The target is a DUF600 domain-containing protein from Sphingobacterium.

Target sequence: MKTIDEIYHAIADNIKTVIGEEWGSAELKIETIGTMVSFTGEYADLTMDKKQINVDEFDFQLTFDILELHRITTANESNKWNKATVHLTSAGKFSMEFSWDQRYYDEIDRLSKQ

Starting nanobody, numbered sequentially along the chain: QVQLQESGGGLVQAGDSLRLSCTTSGSLSSFSRVGWFRQAPGEEREFGASINRRGRTYYADSVKGRFTISRDNAKNTVYLQMNSLKAEDTAVYYCAAKPPGGAFGIGAFQYWGQGTQVTVSS

Predicted complex (target, then binder):
């Protein structure tokens, strides 16, 4: 089982590997629904042009690492999240913010009862 | 209407090899990933291997080094070569495909075959 720090490194490594050029900053948005994970991401190249991260090229293991992160970080119910945002710079500054989107949860719950 | 059809399952002995095939009714290139999952009786379906549209492969730790996934776009077919089979590999093997997009995990695979039984005896 991976630690939180090992999972953060896996996220950073996947972003760096998939961006195949020089870059300044990157943002990866993560959503979880049960056993499903959704990624979308952008990065800024050195001229500050925004480009999409090709998330289809991520190591498939990252999906399971995110689910493990979710399990670890939500073991105490006071820390629920279904969305996260990763910020990474090419210099190696990493941060991850977690959030709960109640509208998203409610819509999924409503569709599951139909 | 996408259809996936597995073939190649059977009864073999520990140490043997088998090759599974998954043929798609449409262009294989229309999927971002095709993968093999397996399910032993009484257990949850688990990821085995996947291959993306560009040929990059991914493996569960339990099969790394023994299983190889590959694709043939001209035949619309994905293969799973299983070497050094163990009793623990006994399961129904499912081919599954996911469309392009950022969703991952077992729920992101929208198309599933009916499965093929692999039984490994000692």
């Amino acid at each position: 089982m991976k630690t939180i720090d090992e999972i953060y490194h896996a996220i950073a490594d996947n972003i760096k590997t998939v961006i195949g050029e020089e870059w300044g900053s990157a943002e990866l948005k993560i959503e979880t629904i049960g056993t499903m994970v959704s990624f979308t991401g952008e990065y800024a190249d050195l001229t500050m042009d925004k480009k999409q991260i090709n998330v289809d090229e991520f190591d498939f293991q990252l999906t399971f690492d995110i689910l493990e992160l979710h399990r670890i970080t939500t073991a105490n119910e006071s820390n629920k999240w279904n969305k996260a945002t990763v910020h990474l710079t090419s210099a190696g500054k990493f941060s991850m913010e977690f959030s709960w989107d109640q509208r998203y949860y409610d819509e999924i719950d409503r569709l599951s009862k139909q | 209407q996408v259809q996936l059809q597995e073939s190649g399952g059977g009864l073999v002995q520990a140490g043997d090899s088998l090759r599974l095939s998954c043929t798609t009714s449409g262009s294989l290139s229309s999927f971002s990933r095709v993968g093999w999952f397996r399910q032993a009786p009484g257990e949850e379906r688990e990821f085995g291997a996947s291959i993306n549209r560009r040929g990059r492969t991914y493996y569960a730790d339990s099969v790394k080094g023994r299983f190889t996934i590959s694709r043939d776009n001209a035949k619309n077919t994905v293969y799973l070569q299983m070497n050094s089979l163990k009793a623990e590999d006994t399961a129904v093997y499912y081919c599954a495909a996911k469309p392009p997009g950022g969703a991952f995990g077992i729920g992101a695979f929208q198309y599933w075959g009916q499965g093929t039984q692999v039984t490994v005896s000692s």

All structures and binding effects described here come from computational prediction, and none should be taken as an experimental result.

The first mutant, Arg33→His in the binder's CDR1, was predicted to bind more tightly than the starting design. Arginine had packed on the target's Phe60 and hydrogen-bonded to the backbone of its Asp56 and Phe58. The shorter histidine kept only the packing, while the binder's Tyr58 shifted from target Asp59 toward Gln61 and Phe64. That shift may have outweighed the lost bonds. This mutant became the parent sequence, the best design so far and the basis for further replacements.

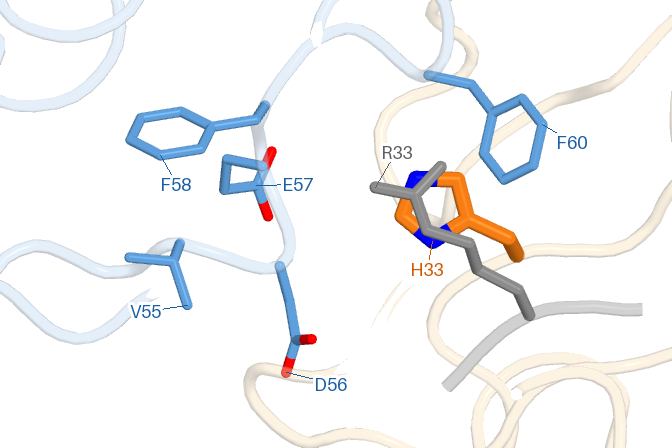
Arg33→His near target Asp56, Phe58 and Phe60, with the old side chain in gray, the new one in orange and target residues in blue. These views use one predicted model apiece and draw its polar contacts as dashes; the text follows the consensus of the predictions, so the two can differ.

Ala108→Ser, in CDR3, left predicted binding essentially unchanged. Alanine had only grazed the target's Met36, and serine grazed both Met36 and Phe60. Elsewhere, the binder's Phe104 gained contact with target Asp56, and its Gly102 lost a backbone hydrogen bond to target Phe39. The added hydroxyl found no partner on the target, and the replacement was not kept.

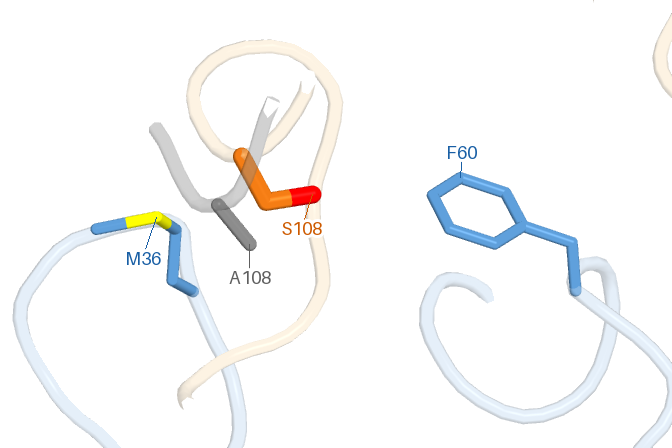
Ala108→Ser beside target Met36 and Phe60.

With Phe109→Tyr in CDR3, the nanobody was predicted to bind more weakly. Both rings packed on the target's Phe60. New hydrogen bonds formed to target residues 56 to 58, but the binder's Tyr58 lost its hold on Gln61 and Phe64. A hydroxyl is costly to bury without a partner, which may explain why phenylalanine suited this site better.

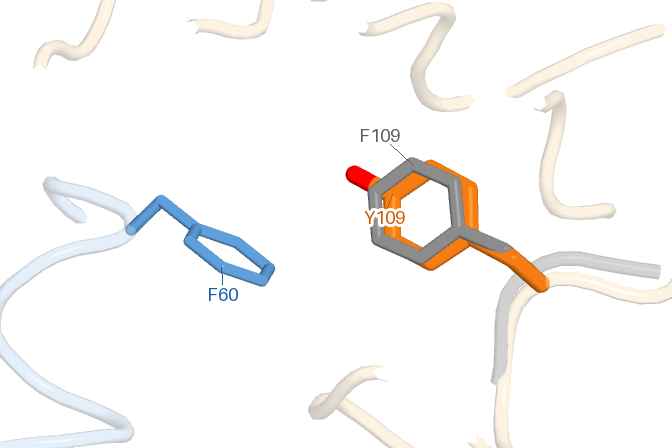
Phe109→Tyr beside target Phe60.

The CDR3 mutant Phe104→Trp was predicted to bind far more weakly. Phenylalanine had made a backbone hydrogen bond to the target's Val37 and packed among Phe39, Phe60 and Thr63, between a strand and a helix. With tryptophan, no reliable complex could be modelled. The space probably fitted a single ring too closely to accept a fused pair.

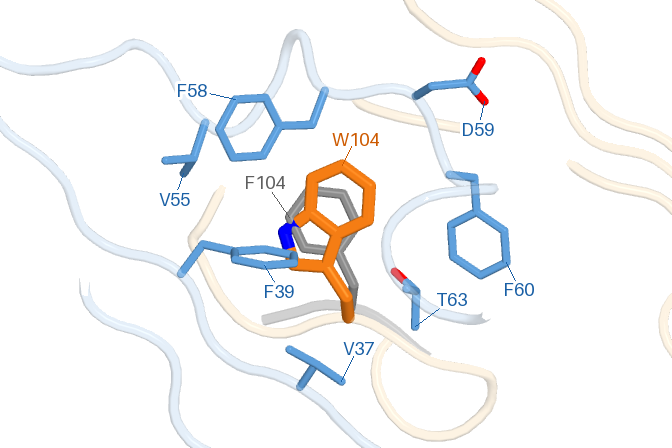
Phe104→Trp among target Val37, Phe39, Phe60 and Thr63.

Weaker binding was predicted for Arg56→Tyr in the binder's CDR2. Arginine had donated a hydrogen bond to the backbone of the target's Glu57, whereas tyrosine made no lasting contact. A flexible, positively charged side chain seemed better matched to this acidic stretch than a rigid, neutral ring.

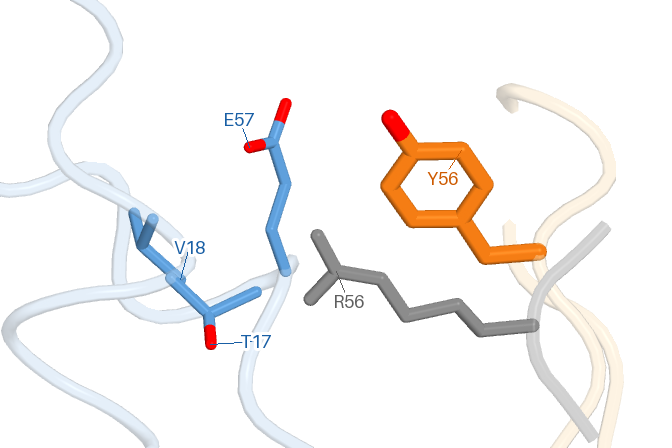
Arg56→Tyr near target Thr17, Val18 and Glu57.

A double mutant combined Ser32→Tyr in CDR1 with Lys98→His in CDR3 and was predicted to bind much more weakly. Both original residues had met the target's Asp56, serine by packing and lysine through a salt bridge. The mutant could not be placed on the target with confidence. Tyrosine may have crowded the aspartate, and the shorter, mostly neutral histidine would be a poor substitute for lysine, but the two effects could not be separated.

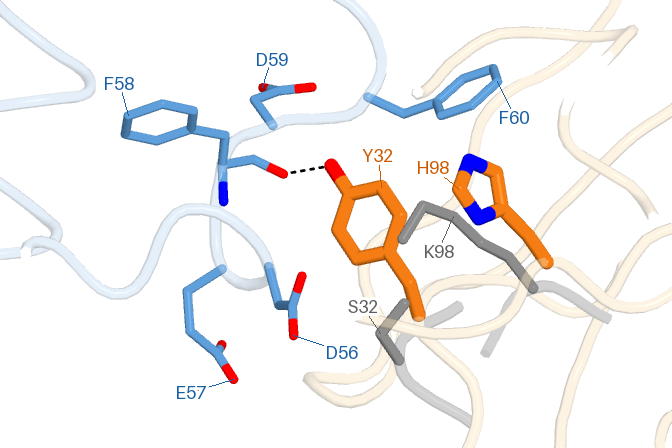
Ser32→Tyr and Lys98→His near target Asp56, Glu57 and Phe60.

Gly102→Val, in CDR3, made no appreciable difference to predicted binding. The backbone hydrogen bond to the target's Phe39 survived, as a main-chain interaction can when the side chain changes. Valine added packing on target Thr40 and the binder's Phe104 reached Asp56, but its Tyr58 lost Phe64 and its Gly101 lost a hydrogen bond to Asp56. The gains and losses may have cancelled, and glycine stayed.

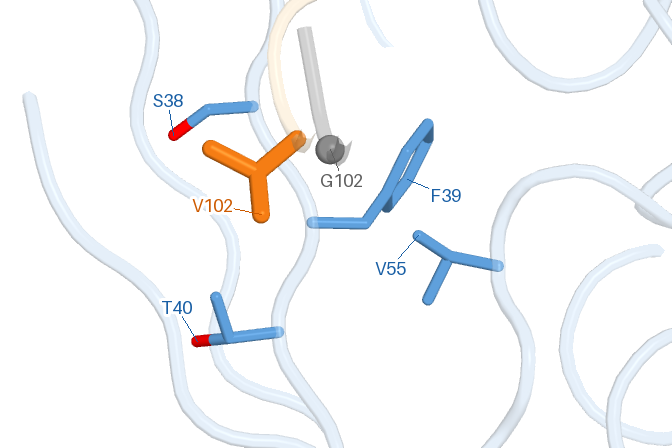
Gly102→Val beside target Ser38, Phe39 and Thr40.

The CDR2 mutant Arg54→Lys was predicted to bind about as tightly as the parent sequence. Lysine reproduced both the packing and the salt bridge that arginine had made with the target's Glu57, and the binder's His33 gained a hydrogen bond to the backbone of target Asp56. Either basic residue appeared to serve, and arginine was retained.

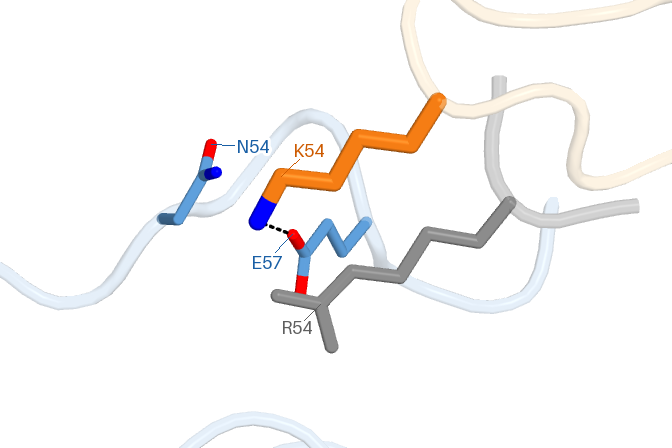
Arg54→Lys near target Asn54 and Glu57.

Ser32→Arg, made alone in CDR1, was predicted to bind far more weakly. Serine had sat against the target's Asp56, so a positive charge might have looked attractive there, yet the mutant had no dependable binding mode. Together with the earlier double mutant containing tyrosine, this suggested that position 32 had room only for a small side chain.

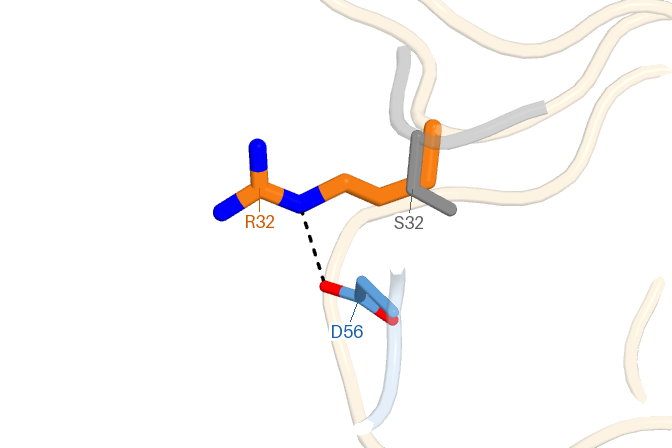
Ser32→Arg beside target Asp56.

Predicted binding held steady with Ala108→Gly in CDR3. Glycine, like alanine, lay at the very edge of contact with the target's Met36. The binder's Asn52 gained hydrogen bonds to target Asp56 and Glu57, while its Gly102 lost the one to Phe39. With three small residues performing alike, this side chain seemed to contribute little, and alanine remained.

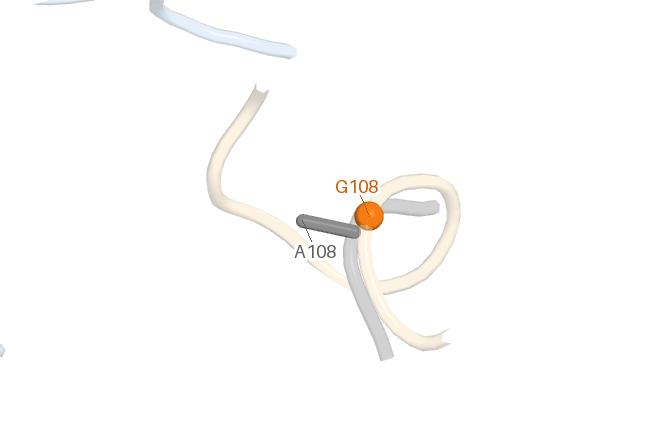
Ala108→Gly, with no target residue close enough to be drawn.

The nanobody carrying Asn52→Lys in CDR2 was predicted to bind much more weakly. Asparagine had only brushed the target's Asp56 and Glu57, and with lysine the model settled on no trustworthy arrangement. Those light contacts did not account for so large a loss. The longer side chain may have disturbed the loop or crowded its basic neighbours.

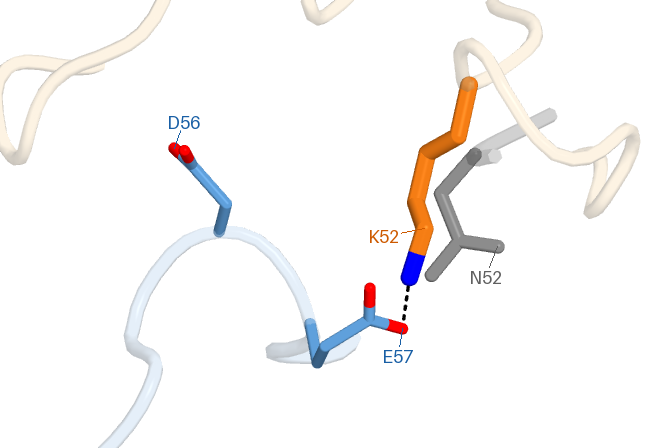
Asn52→Lys near target Asp56 and Glu57.

Phe109→Trp, in CDR3, led to a prediction of weaker binding. Phenylalanine had packed on the target's Phe60, but the position of the tryptophan mutant on the target was uncertain. Since tyrosine had also fared worse, the site appeared to prefer an aromatic ring with no extra bulk or polar group.

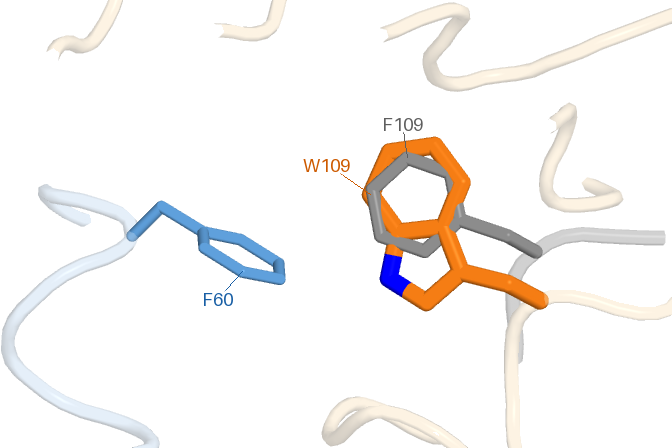
Phe109→Trp beside target Phe60.

The mutant Ala103→Ile, in CDR3, was predicted to bind more tightly. Alanine had made only glancing contact with Met36, Val37 and Ser38 on the target's strand, whereas isoleucine packed properly on Met36. The binder's Asn52 also gained a hydrogen bond to target Glu57, and its Tyr58 moved from Gln61 and Phe64 to the target's Phe58. Covering the methionine with a larger nonpolar side chain was the likely benefit. This mutant, with His33 and Ile103, became the parent sequence.

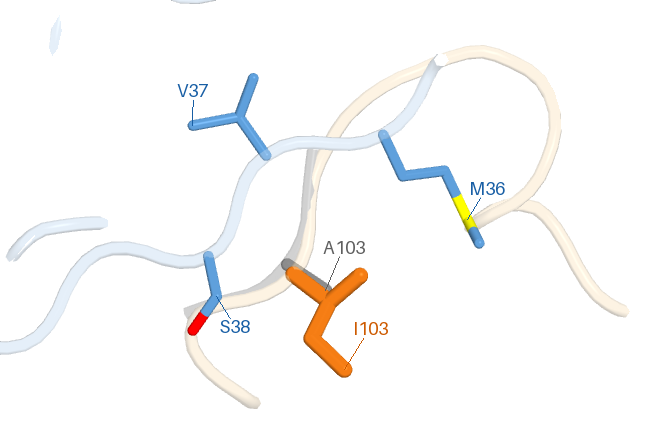
Ala103→Ile beside target Met36, Val37 and Ser38.

Arg54→Met in CDR2 had no clear effect on predicted binding. In the current parent sequence, arginine packed on the target's Glu57 without a salt bridge, and methionine made only slight contact. With both lysine and methionine tolerated, charge at this position did not seem essential. The replacement was not carried forward.

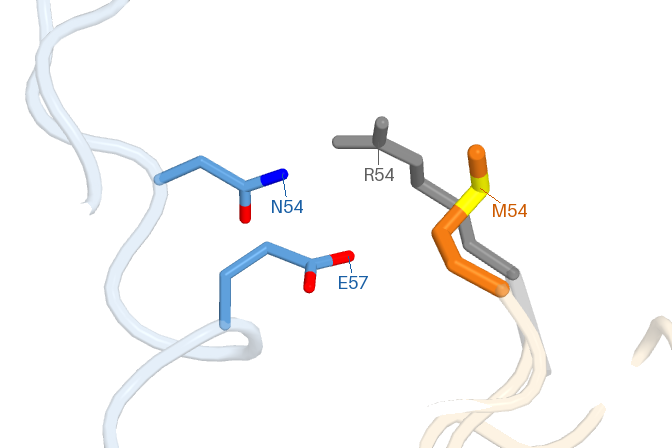
Arg54→Met near target Asn54 and Glu57.

His33→Arg restored the original CDR1 residue, and this mutant was predicted to bind more tightly than the parent sequence. Histidine had packed on the target's Asp56 and Phe60 and hydrogen-bonded to the Asp56 backbone, while arginine kept only the Phe60 contact. Elsewhere, the binder's Arg56 gained a salt bridge to target Asp59 and its Tyr58 regained the hydrogen bond to Gln61, although its Phe47, Asn52 and Tyr58 each lost another contact.

The direct contacts did not explain why opposite replacements at position 33 both helped. The preference may have depended on the rest of the interface, which now included Ile103. The new parent sequence differed from the start only by Ala103→Ile.

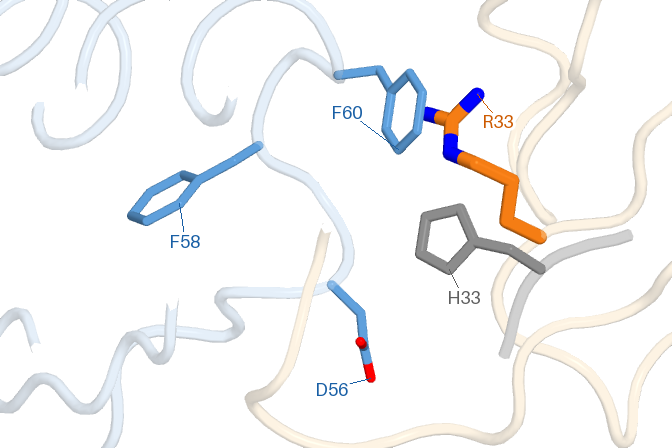
His33→Arg near target Asp56, Phe58 and Phe60.

Far weaker binding was predicted for Tyr58→Lys in the binder's CDR2. Tyrosine had lain across Phe60, Gln61 and Phe64 of the target's helix and hydrogen-bonded to Gln61. The lysine mutant yielded no convincing complex, probably because a slender, charged chain could not replace a flat ring on this largely aromatic surface.

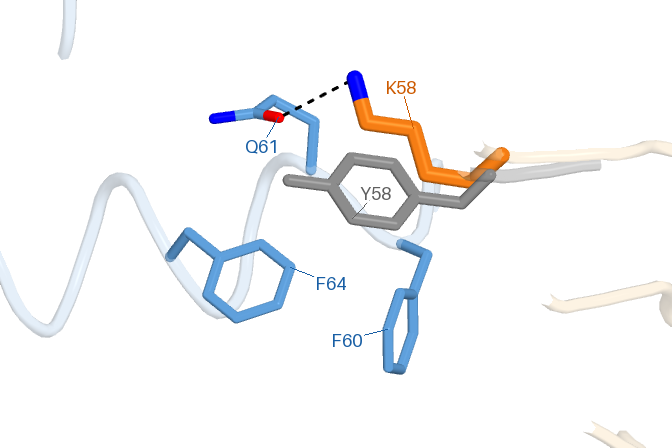
Tyr58→Lys beside target Phe60, Gln61 and Phe64.

Arg53→Ala in CDR2 and Ile106→Leu in CDR3 together left predicted binding about where it was. Alanine gave up arginine's salt bridge with the target's Asp56, while leucine kept isoleucine's packing on Phe64 and added Phe60. Both replacements may have been harmless, or a gain may have masked a loss. Neither was kept.

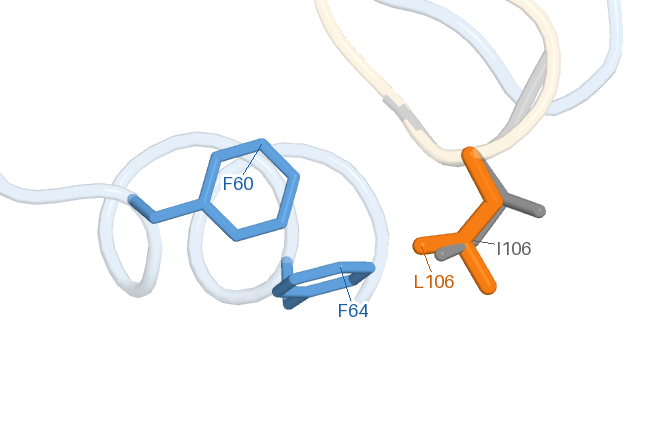
Ile106→Leu beside target Phe60 and Phe64.

The CDR3 double mutant Ile106→Ser and Gly107→Tyr was predicted to bind far more weakly. Serine scarcely reached the target's Phe64, on which isoleucine had packed. Tyrosine packed on Met36, which glycine had only skimmed, but the binder's Ile103 lost contact with target Ile33. Either reduced nonpolar cover on Phe64 or distortion of the loop by the new ring could have been responsible.

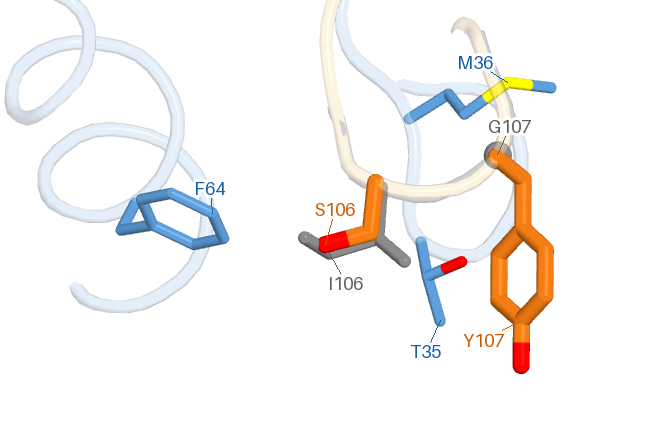
Ile106→Ser and Gly107→Tyr near target Thr35, Met36 and Phe64.

Combining Ser50→Ala in CDR2 with Gly102→Lys in CDR3 gave a mutant that was predicted to bind more tightly. Alanine packed on the target's Phe60, which serine had hardly met, and lysine preserved the backbone hydrogen bond to Phe39 without adding a salt bridge. The binder's Ser32 gained a hydrogen bond to target Asp56, and its Arg33 bonded to the backbone of Asp56 and Phe58, while its Arg56 and Tyr58 lost bonds to Glu57 and Gln61. A less polar neighbour plausibly suited Phe60, but neither replacement was tested alone, so the credit belonged to the pair. Both were kept.

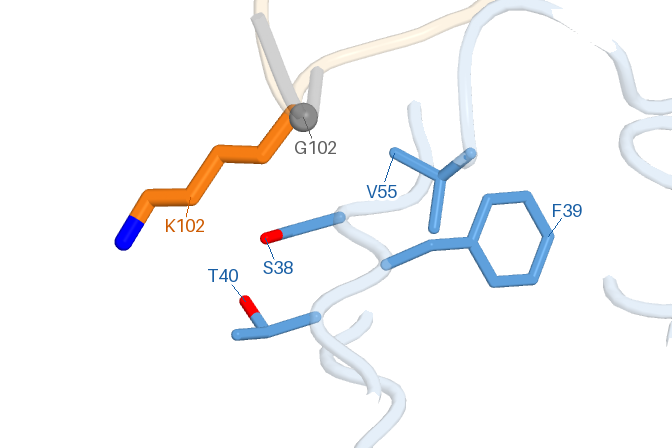
Gly102→Lys beside target Ser38, Phe39 and Thr40.

This mutant was the best design overall. It differed from the start by Ser50→Ala, Gly102→Lys and Ala103→Ile, had a confidently modelled interface, and was predicted to bind far more tightly than the starting nanobody.

Final sequence: QVQLQESGGGLVQAGDSLRLSCTTSGSLSSFSRVGWFRQAPGEEREFGAAINRRGRTYYADSVKGRFTISRDNAKNTVYLQMNSLKAEDTAVYYCAAKPPGKIFGIGAFQYWGQGTQVTVSS

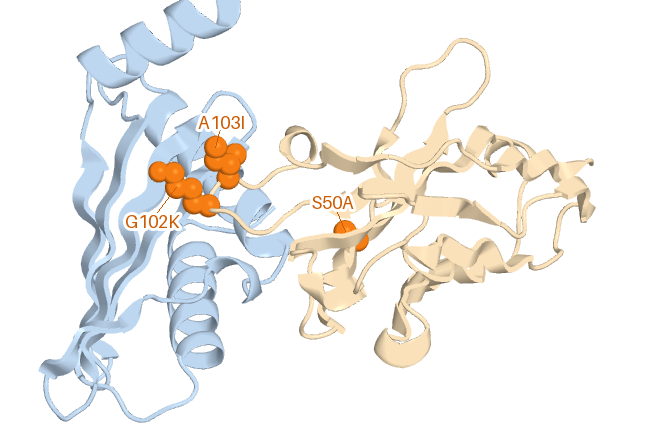
The whole final complex, with the target in pale blue, the binder in pale orange and the side chains that differ from the start as orange spheres.

The predictions favored close-fitting, largely nonpolar cover for the target's Phe60 and Phe64, supplied by the binder's Phe47, Ala50, Tyr58, Ile106 and Phe109, with either arginine or histidine at 33. Along the target's strand, they favored backbone hydrogen bonds from binder positions 102 and 104, a nonpolar side chain such as isoleucine at 103 against Met36, and phenylalanine at 104 against Phe39 and Thr63. The acidic Asp56, Glu57 and Asp59 of the target were met by the binder's basic Arg56 and Lys98, though lysine's role was never isolated, and by the compact, polar Ser32 and Asn52. Binder positions 54, 102 and 108 were more forgiving.

The predictions argued against enlarging the rings at binder positions 104 and 109, replacing Tyr58 with a charged chain, exchanging Arg56 for a ring, or combining a small polar residue at 106 with a bulky one at 107. They also disfavored long basic side chains at 32 and 52, where fit appeared to matter more than matching the target's charge.